User: The target is a bacterial anti-sigma factor antagonist: MKLNIKNEEGIVSITIEGNLVGSDNNELNTELQKIIDSGMVKLIVNMKNVAQLDSFALGILATSGSEIESRNGKLKFAELQPFVATLFKMMRMNDLFDIYDTYEEALDSFKK

The starting binder is an antibody Fv: VH: EVQLVQSGAEVKKPGESLKISCKGSGYIFTYFQMHWVRQAPGQRLEWMGSIYAVLGNPAYNQKFKDRFVFSLDTSVSTAYLQISSLKAEDTAVYYCARLDSVALDYWGQGTTVTVSS VL: DIQMTQSPSSVSASVGDRVTITCSASQGDSNILNWYQQKPGKAPKLLIYHASSLQSGVPSRFSGSGSGTDFTLTISSLQPEDFATYYCQYVEGPLFTFGGGTKLEIK

Structure prediction before any mutation:
């Protein structure tokens, strides 16, 4: 699993390359915490290349989202693959997070 | 190792209340949903609903919406099922189970509840 | 509401037999169906998740197949420890629905 991180005018975009299962989740957690600790509170997670994730990965994302919100920020998701979208519905993550069909829609949502 | 340990058997009279506990260990408790499943004597498994620490409200099977309350105490990694105004039909084994991804991968040992006059 | 039809409700078989159990959901498109084994007095144990994925530690004689609303659990060569009750569970959105169960008995 690889993480591609961009910062465009205070909006941090994380593109995840590969599945979020097992030990790969530790790297995700570490990188998210670095971003939050640096004071960046507008985050987009682009999931276009993620076919699977486990509950531990979802827990990391939910906990990070809550911490970002406590700092008056927002964690947003873009481009969920069908199975991941099903998981988000099962876990009621659609009640917790803003989810966009495209990365550009997610990006635009922060510019308004 | 992941473990779910439930409170002991209960014998109650109709109209009383009870609270079953389910203590999780060996994992980050708040990252996983906890589910409750009922099994009356000789009957099928019945899904009652779920609770997740990151969401404000539990999800209930509509059958169990009125007298059944799920709650969490995350400081002690414990889920609770409270049943009020007990009826004889509440006689069953009650299980807690952890959701990982799409399935219930670890189960508590079950709590036997007997409601009789 | 989704209704599950699990068949048969019971089956008698001998050690070494091949056994199949079916589940049908009345509706839904999630393709998420799980199989559990339960022995008397014990909690259920996960066998198969997401229709066909074998849970860690479960013997390879257990297999699952199916999609849409129709799913099958197969035990390729029955062993003495396989006599138990089997439940399917269908997942659609946040809702989980168990089948009626199949009691597998020694012939």
């Amino acid at each position: 699993m690889k993480l591609n991180i961009k910062n465009e005018e205070g909006i941090v975009s994380i593109t995840i390359e590969g599945n979020l299962v097992g030990s790969d989740n530790n790297e995700l957690n570490t990188e998210l915490q670095k971003i939050i600790d640096s004071g960046m509170v507008k985050l987009i997670v682009n999931m276009k290349n993620v076919a699977q994730l486990d509950s531990f990965a979802l827990g990391i994302l939910a906990t990070s989202g809550s911490e970002i919100e406590s700092r008056n920020g927002k964690l947003k998701f873009a481009e969920l693959q069908p199975f991941v979208a099903t998981l988000f519905k099962m876990m009621r993550m659609n009640d917790l997070f803003d989810i966009y069909d495209t990365y550009e829609e997610a990006l635009d949502s922060f510019k308004k | 190792e992941v473990q779910l340990v439930q409170s002991g058997a209960e014998v109650k009279k109709p109209g009383e209340s009870l609270k079953i506990s389910c203590k999780g260990s060996g994992y980050i408790f708040t990252y996983f949903q906890m589910h409750w499943v009922r099994q009356a004597p000789g009957q099928r498994l019945e899904w009652m609903g779920s609770i997740y620490a990151v969401l404000g409200n539990p999800a209930y099977n509509q059958k169990f919406k009125d007298r059944f309350v799920f709650s969490l105490d995350t400081s002690v990694s414990t889920a609770y099922l409270q049943i009020s105004s007990l009826k004889a039909e509440d006689t069953a084994v009650y299980y807690c189970a952890r959701l990982d991804s799409v399935a219930l991968d670890y189960w508590g040992q079950g709590t036997t509840v007997t409601v009789s006059s | 509401d989704i209704q599950m039809t699990q068949s048969p409700s019971s089956v008698s078989a001998s050690v070494g037999d091949r056994v199949t159990i079916t589940c049908s959901a009345s509706q839904g498109d999630s393709n998420i169906l799980n199989w559990y084994q339960q022995k008397p007095g014990k909690a259920p144990k996960l066998l198969i998740y997401h229709a066909s994925s074998l849970q860690s530690g479960v013997p390879s004689r257990f297999s699952g197949s199916g999609s849409g609303t129709d799913f099958t659990l197969t035990i390729s060569s029955l062993q003495p420890e396989d006599f138990a009750t089997y439940y399917c569970q269908y997942v659609e959105g946040p809702l989980f629905t168990f089948g009626g169960g199949t009691k597998l008995e020694i012939k």

Where does it sit?

Reply: On a mostly helical surface that includes target F56, A62, T63, F83, M90, M91, M93 and L96, with R92 in a loop. Every structure and effect here is predicted, and none comes from measurement. Numbering is sequential along each chain; binder residues are marked VH or VL, and the rest are the target's. The reference is the best design so far.

User: True or false: VH F to H at position 32, Q to L at 33 and V to L at 54 change predicted binding very little.

Reply: False; it deteriorates sharply. VH H32 keeps S55 but loses the phenylalanine's contact with F56. VH L33 still meets M91, while VH L54 only grazes A62 and T63, where valine packs against A62 and L96. Weaker hydrophobic packing may be the cost in this setting.

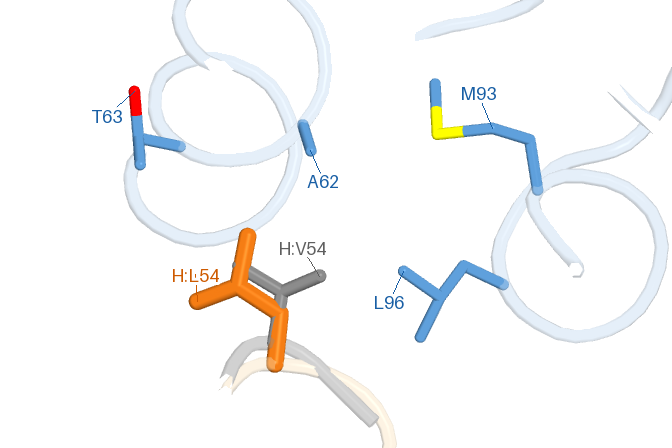
VH V to L at position 54 near target A62, T63 and L96, with the old side chain gray, the new orange and the target blue. In every panel, a dashed line is a polar contact in that particular model; some don't hold up in repeat predictions, and the text doesn't count them.

User: I need to match the reference. Does VH F to L at position 32, Y to F at 52 and V to A at 102 clear that bar?

Reply: No, it is predicted to fall short. VH L32 retains S55 and F56, but VH F52 loses M93, and the smaller VH A102 loses F83, as does VL H50. Less cover over these nonpolar residues is a plausible cause.

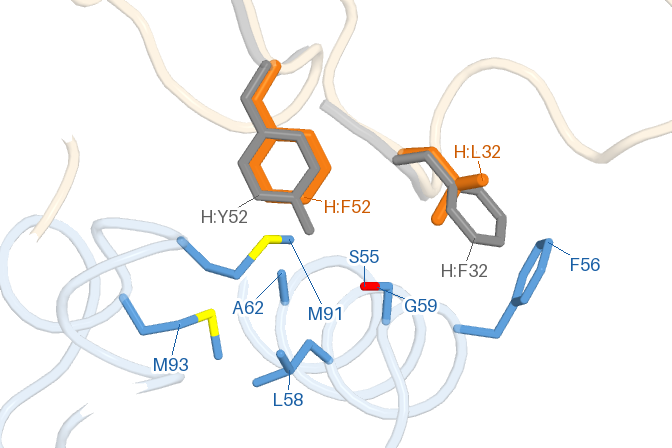
VH Y to F at position 52 and F to L at 32, near target F56, M91 and M93.

User: Does the mutant with VH Y to R at position 31, VH L to F at 55 and VL G to A at 93 outperform the reference?

Reply: No, its predicted binding is far worse. In the reference, VH Y31 lies against F56, G59 and I60, a nonpolar patch that probably suits a ring better than a charge. The mutant has no reliable placement, so contacts cannot identify the cause.

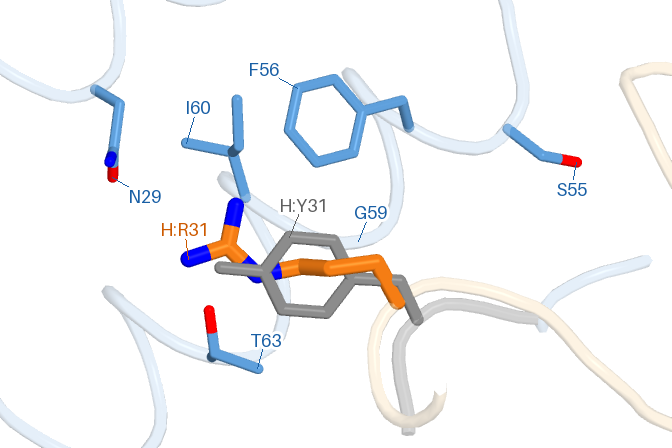
VH Y to R at position 31, near target F56, G59 and I60.

User: True or false: VH Y to H at position 31, V to I at 54, A to V at 59 and L to Y at 99 barely affect binding.

Reply: False; it is predicted to deteriorate greatly. The original residues touch F56, A62, R92 and S55, respectively. Three grow larger, so crowding is possible, but the modelled complex is too uncertain to tell.

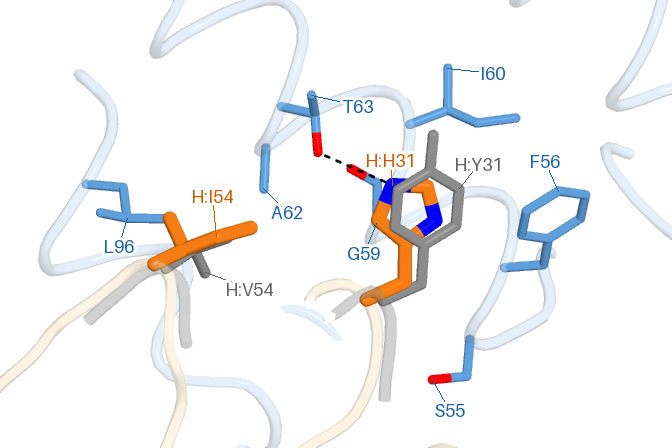
VH Y to H at position 31 and V to I at 54, near target F56 and A62.

User: Is the reference at least matched by VH Q to L at position 33, Y to W at 52 and S to G at 101, plus VL G to V at 93?

Reply: Yes, and surpassed, in the predictions. VH W52 keeps M91 and M93 while its larger ring adds A62 and L96. VH L33 adds R92 to M91, VH G101 preserves a backbone hydrogen bond to S55, and VL V93 packs against K89 and M90, which glycine hardly reaches. Fuller nonpolar burial probably helps, though no substitution is isolated. All four enter the reference.

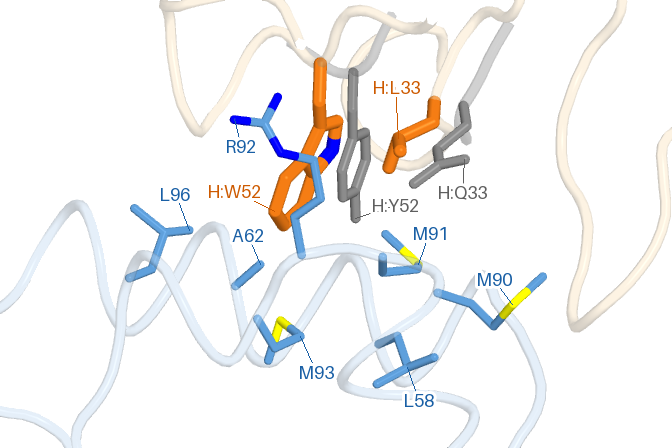
VH Y to W at position 52 and Q to L at 33, near target A62, M91, R92 and L96.

User: Does VH Y to T at position 31, S to G at 50 and V to P at 102, with VL I to V at 32, beat the reference?

Reply: No, it is predicted to do much worse. VH T31 retains only F56, giving up G59, I60 and T63. VH G50 loses a faint touch on R92, and VH P102 trades M90 for L87. VL V32 gains F83, which apparently cannot compensate.

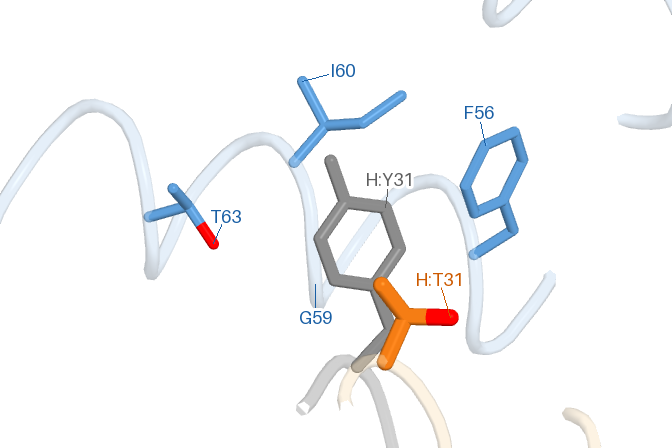
VH Y to T at position 31, near target F56, G59, I60 and T63.

User: True or false: VH L to T at position 33, S to V at 50, L to T at 55 and G to S at 101 make little difference.

Reply: False; expected binding drops steeply. VH S101 bonds to S55 as glycine does, but both threonines lose R92, VH T55 also loses D95, and the backbone hydrogen bond from VH N57 to R92 disappears. The hold on the target loop seems to loosen.

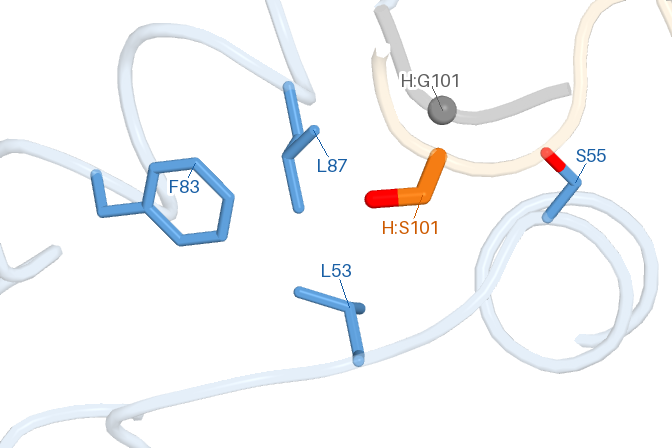
VH G to S at position 101, near target S55 and L87.

User: Would VH F to Y at position 32, L to W at 99 and V to I at 102 be at least as good as the reference?

Reply: No, it falls far short in the predictions, with no dependable pose. VH L99 and V102 both rest against M90 in the reference. Extra bulk may not fit there, but no contacts are available to confirm that.

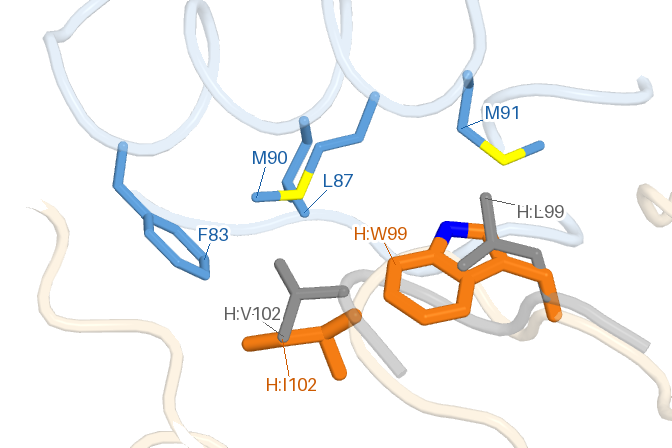
VH V to I at position 102 and L to W at 99, near target F83 and M90.

User: Does VH Y to M at position 31, L to G at 55 and A to V at 59 improve on the reference?

Reply: No, modelled binding is much poorer. VH M31 keeps F56 and G59 but loses I60 and T63. VH G55, lacking a side chain, gives up R92 and D95 and scarcely reaches L96. VH V59 still meets R92, so suspicion falls on the other two.

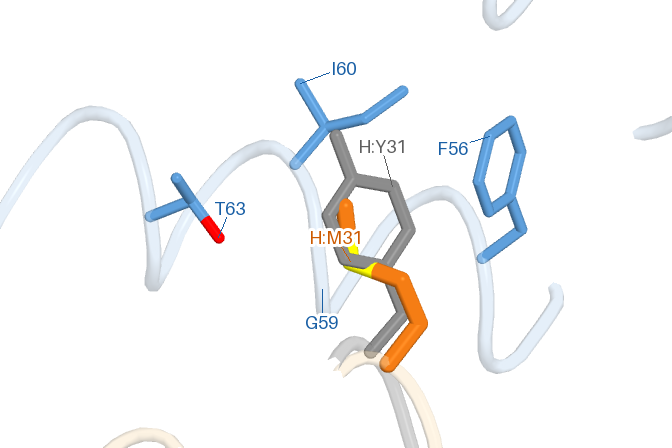
VH Y to M at position 31, near target F56, G59, I60 and T63.

User: True or false: VH F to H at position 32, VH V to L at 54 and VL A to V at 51 leave binding much the same.

Reply: False; predicted binding improves, and this becomes the reference. VH L54 extends from A62 to T63, and VH W52 trades M93 for R92. VH H32 only brushes S55 and M91, and VL V51 has no lasting contact, so the contacts explain the gain only partly. Both VH substitutions also appear in the first mutant, which suggests their value depends on surrounding residues such as VH W52.

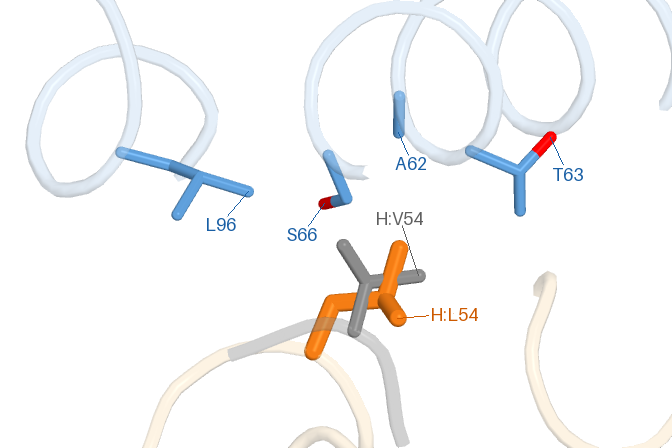
VH V to L at position 54, near target A62, T63 and S66.

User: Does VH L to Y at positions 55 and 99, with VL I to P at 32 and H to K at 50, hold the reference's level?

Reply: No, it is predicted to fall well below, and cannot be placed confidently. The replaced residues cover R92, D95, M90, T86 and F83. Every mutant so far with an aromatic at VH position 99 lacks a clear pose, hinting at limited room beside M90.

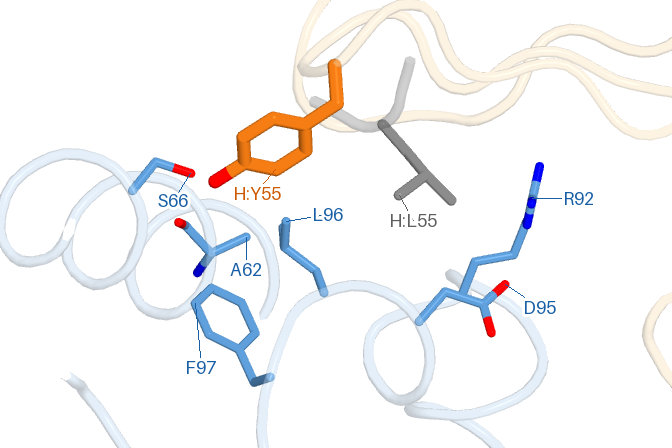
VH L to Y at position 55 near target R92, D95 and L96, with the mutant laid onto the reference pose.

User: Is VH L to Q at position 33, L to I at 99 and G to A at 101 better than the reference?

Reply: No, computed binding is far weaker. VH Q33 gains a hydrogen bond to the M90 backbone, VH A101 bonds to S55, and VH I99 keeps M90. However, VH Q33 loses R92, and VH W52 loses R92 and L96 while regaining M93. The new bonds apparently do not repay the lost packing.

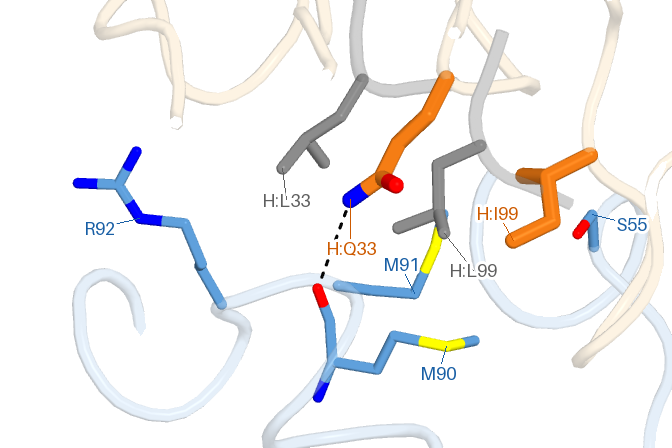
VH L to Q at position 33 and L to I at 99, near target M90, M91 and R92.

User: True or false: VH N to I at position 57, with VL I to S at 32 and F to K at 96, has little effect.

Reply: False; predicted binding deteriorates badly. VH I57 keeps the backbone bond to R92 and adds packing there, although VH W52 and L55 lose that residue. VL S32 leaves T86 and M90, and VL K96 leaves M90. Polar replacements probably suit this methionine poorly.

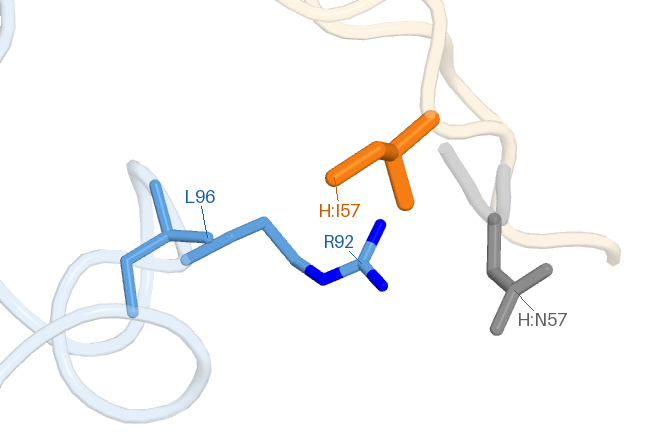
VH N to I at position 57 near target R92 and L96, with the old binder laid onto the new pose.

User: Can VH Y to E at position 31 and L to H at 54, with VL H to T at 50 and F to M at 96, match the reference?

Reply: No, it is predicted to miss by a wide margin. VH E31 loses G59 and puts a charge beside F56, VH H54 loses T63, VL T50 leaves F83, and VL M96 hardly meets M90. Any of these could contribute.

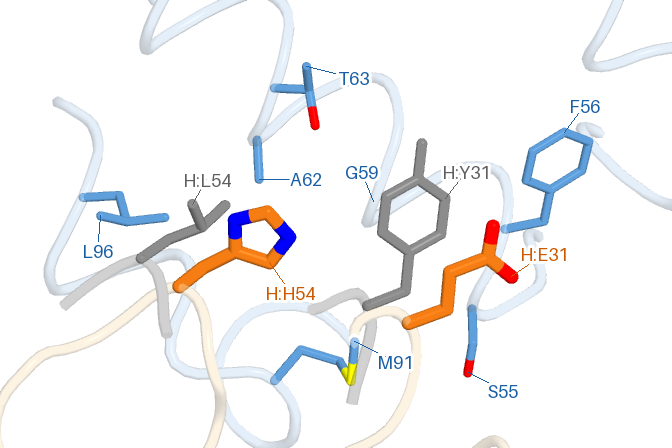
VH Y to E at position 31 and L to H at 54, near target F56, G59, A62 and T63.

User: Does VH Y to H at position 31, VH P to W at 58 and VL V to E at 93 outperform the reference?

Reply: No, it underperforms heavily in the predictions. The contacts explain little: all three positions keep their partners, and only the packing of VH L55 on R92 goes. A charge at VL E93 beside M90 may be costly, even with K89 nearby.

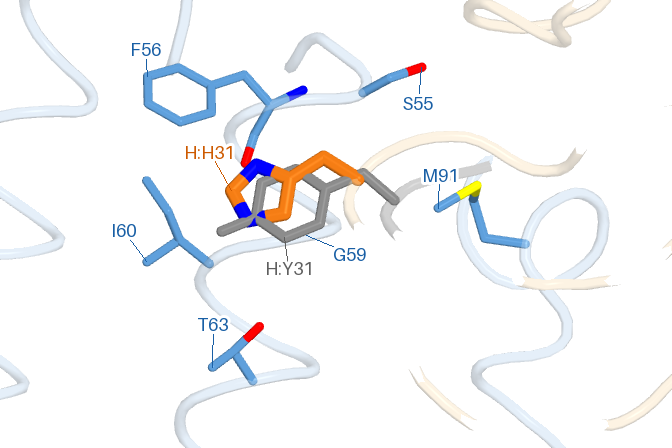
VH Y to H at position 31, near target F56 and G59.

User: True or false: VH L to Y at position 33 and L to F at 54 and 55 hardly alter binding.

Reply: False; it is predicted to deteriorate. Yet VH Y33 adds a hydrogen bond to the M91 backbone, VH F54 adds S66, and VH F55 adds L96. VH W52 loses R92, perhaps through crowding by the new rings, but the contacts give no clear explanation.

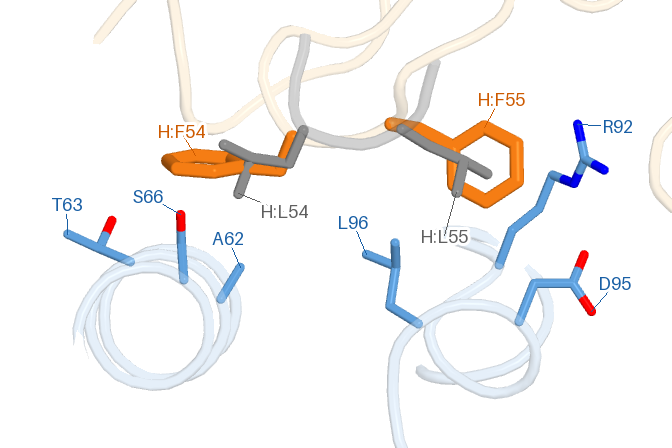
VH L to F at positions 54 and 55, near target T63, S66, R92 and L96.

User: Does VH L to I at position 33, L to R at 54 and G to L at 101 clear the reference's bar?

Reply: No, expected binding falls short. VH I33 keeps its partners, VH R54 adds L96 and a hydrogen bond to T63, and VH L101 presses against target D54, S55 and L87. VH W52 loses A62, so the bulkier residues may disturb the fit despite touching more.

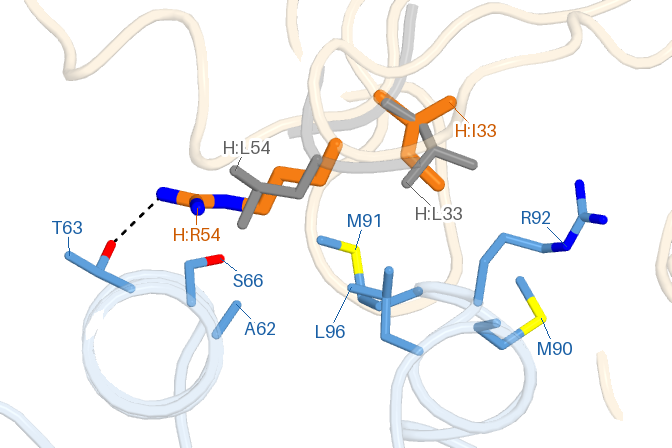
VH L to R at position 54 and L to I at 33, near target T63, M91, R92 and L96.

User: Does VH L to Y at position 54, VH G to S at 56 and VL V to I at 91 outperform the reference?

Reply: Yes, it is predicted to, and all three carry forward. VH Y54 packs along A62, T63 and S66 and hydrogen-bonds to T63, while VH W52 regains M93 and VH A59 meets R92. VL I91 stays against M90, and VH S56 makes no steady contact. Phenylalanine offers similar packing and arginine a bond to T63; tyrosine may help by offering both while VH W52 stays seated, though its effect is not isolated.

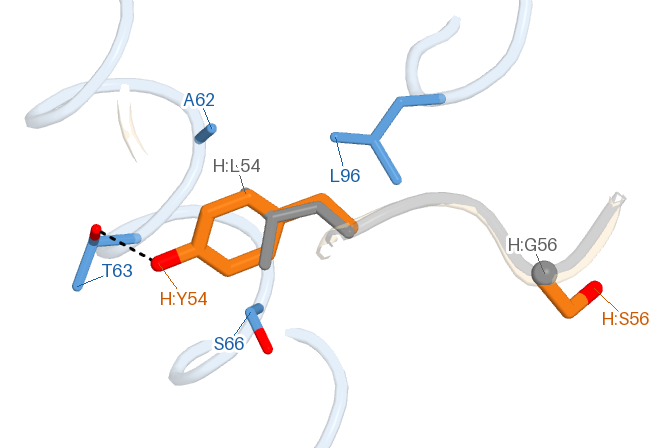
VH L to Y at position 54 and G to S at 56, near target A62, T63 and S66.

User: Which design is best overall?

Reply: That last mutant, predicted to bind far better than the start, with a confidently modelled interface: VH: EVQLVQSGAEVKKPGESLKISCKGSGYIFTYHLMHWVRQAPGQRLEWMGSIWAYLSNPAYNQKFKDRFVFSLDTSVSTAYLQISSLKAEDTAVYYCARLDGVALDYWGQGTTVTVSS VL: DIQMTQSPSSVSASVGDRVTITCSASQGDSNILNWYQQKPGKAPKLLIYHVSSLQSGVPSRFSGSGSGTDFTLTISSLQPEDFATYYCQYIEVPLFTFGGGTKLEIK

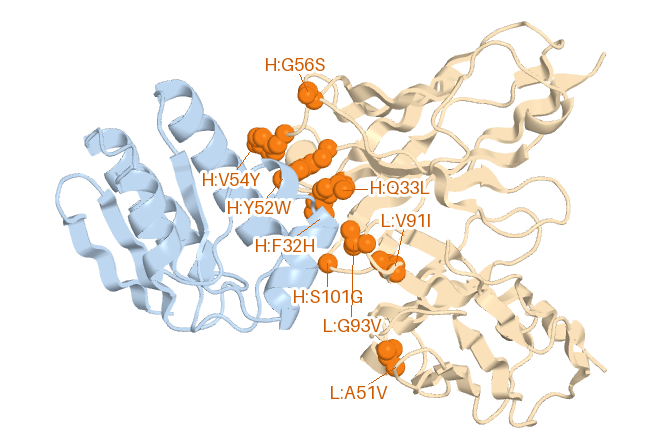
The whole final complex, target pale blue and binder pale orange, with side chains that differ from the start as orange spheres.

User: What does this target want from a binder?

Reply: The predictions favor broad nonpolar cover, though substitutions come in groups and single-position preferences are inferred. VH W52 spreads a large ring across A62, M91, R92, M93 and L96, with VH Y54 beside it bonding to T63 and VH Y31 lying against F56 and G59. Leucines at VH 33 and 55 pack against R92, which also takes a backbone hydrogen bond from VH N57, while VH D100 bonds to S55. M90 is surrounded by hydrophobic side chains at VH 99 and 102 and VL 32, 91, 93 and 96, with some support from VL H50 at nearby F83.

They disfavor replacing VH Y31, shrinking VH L55, placing aromatics at VH 99 and putting charges around M90. Extra contacts or hydrogen bonds look unhelpful when they come at the expense of packing by VH W52.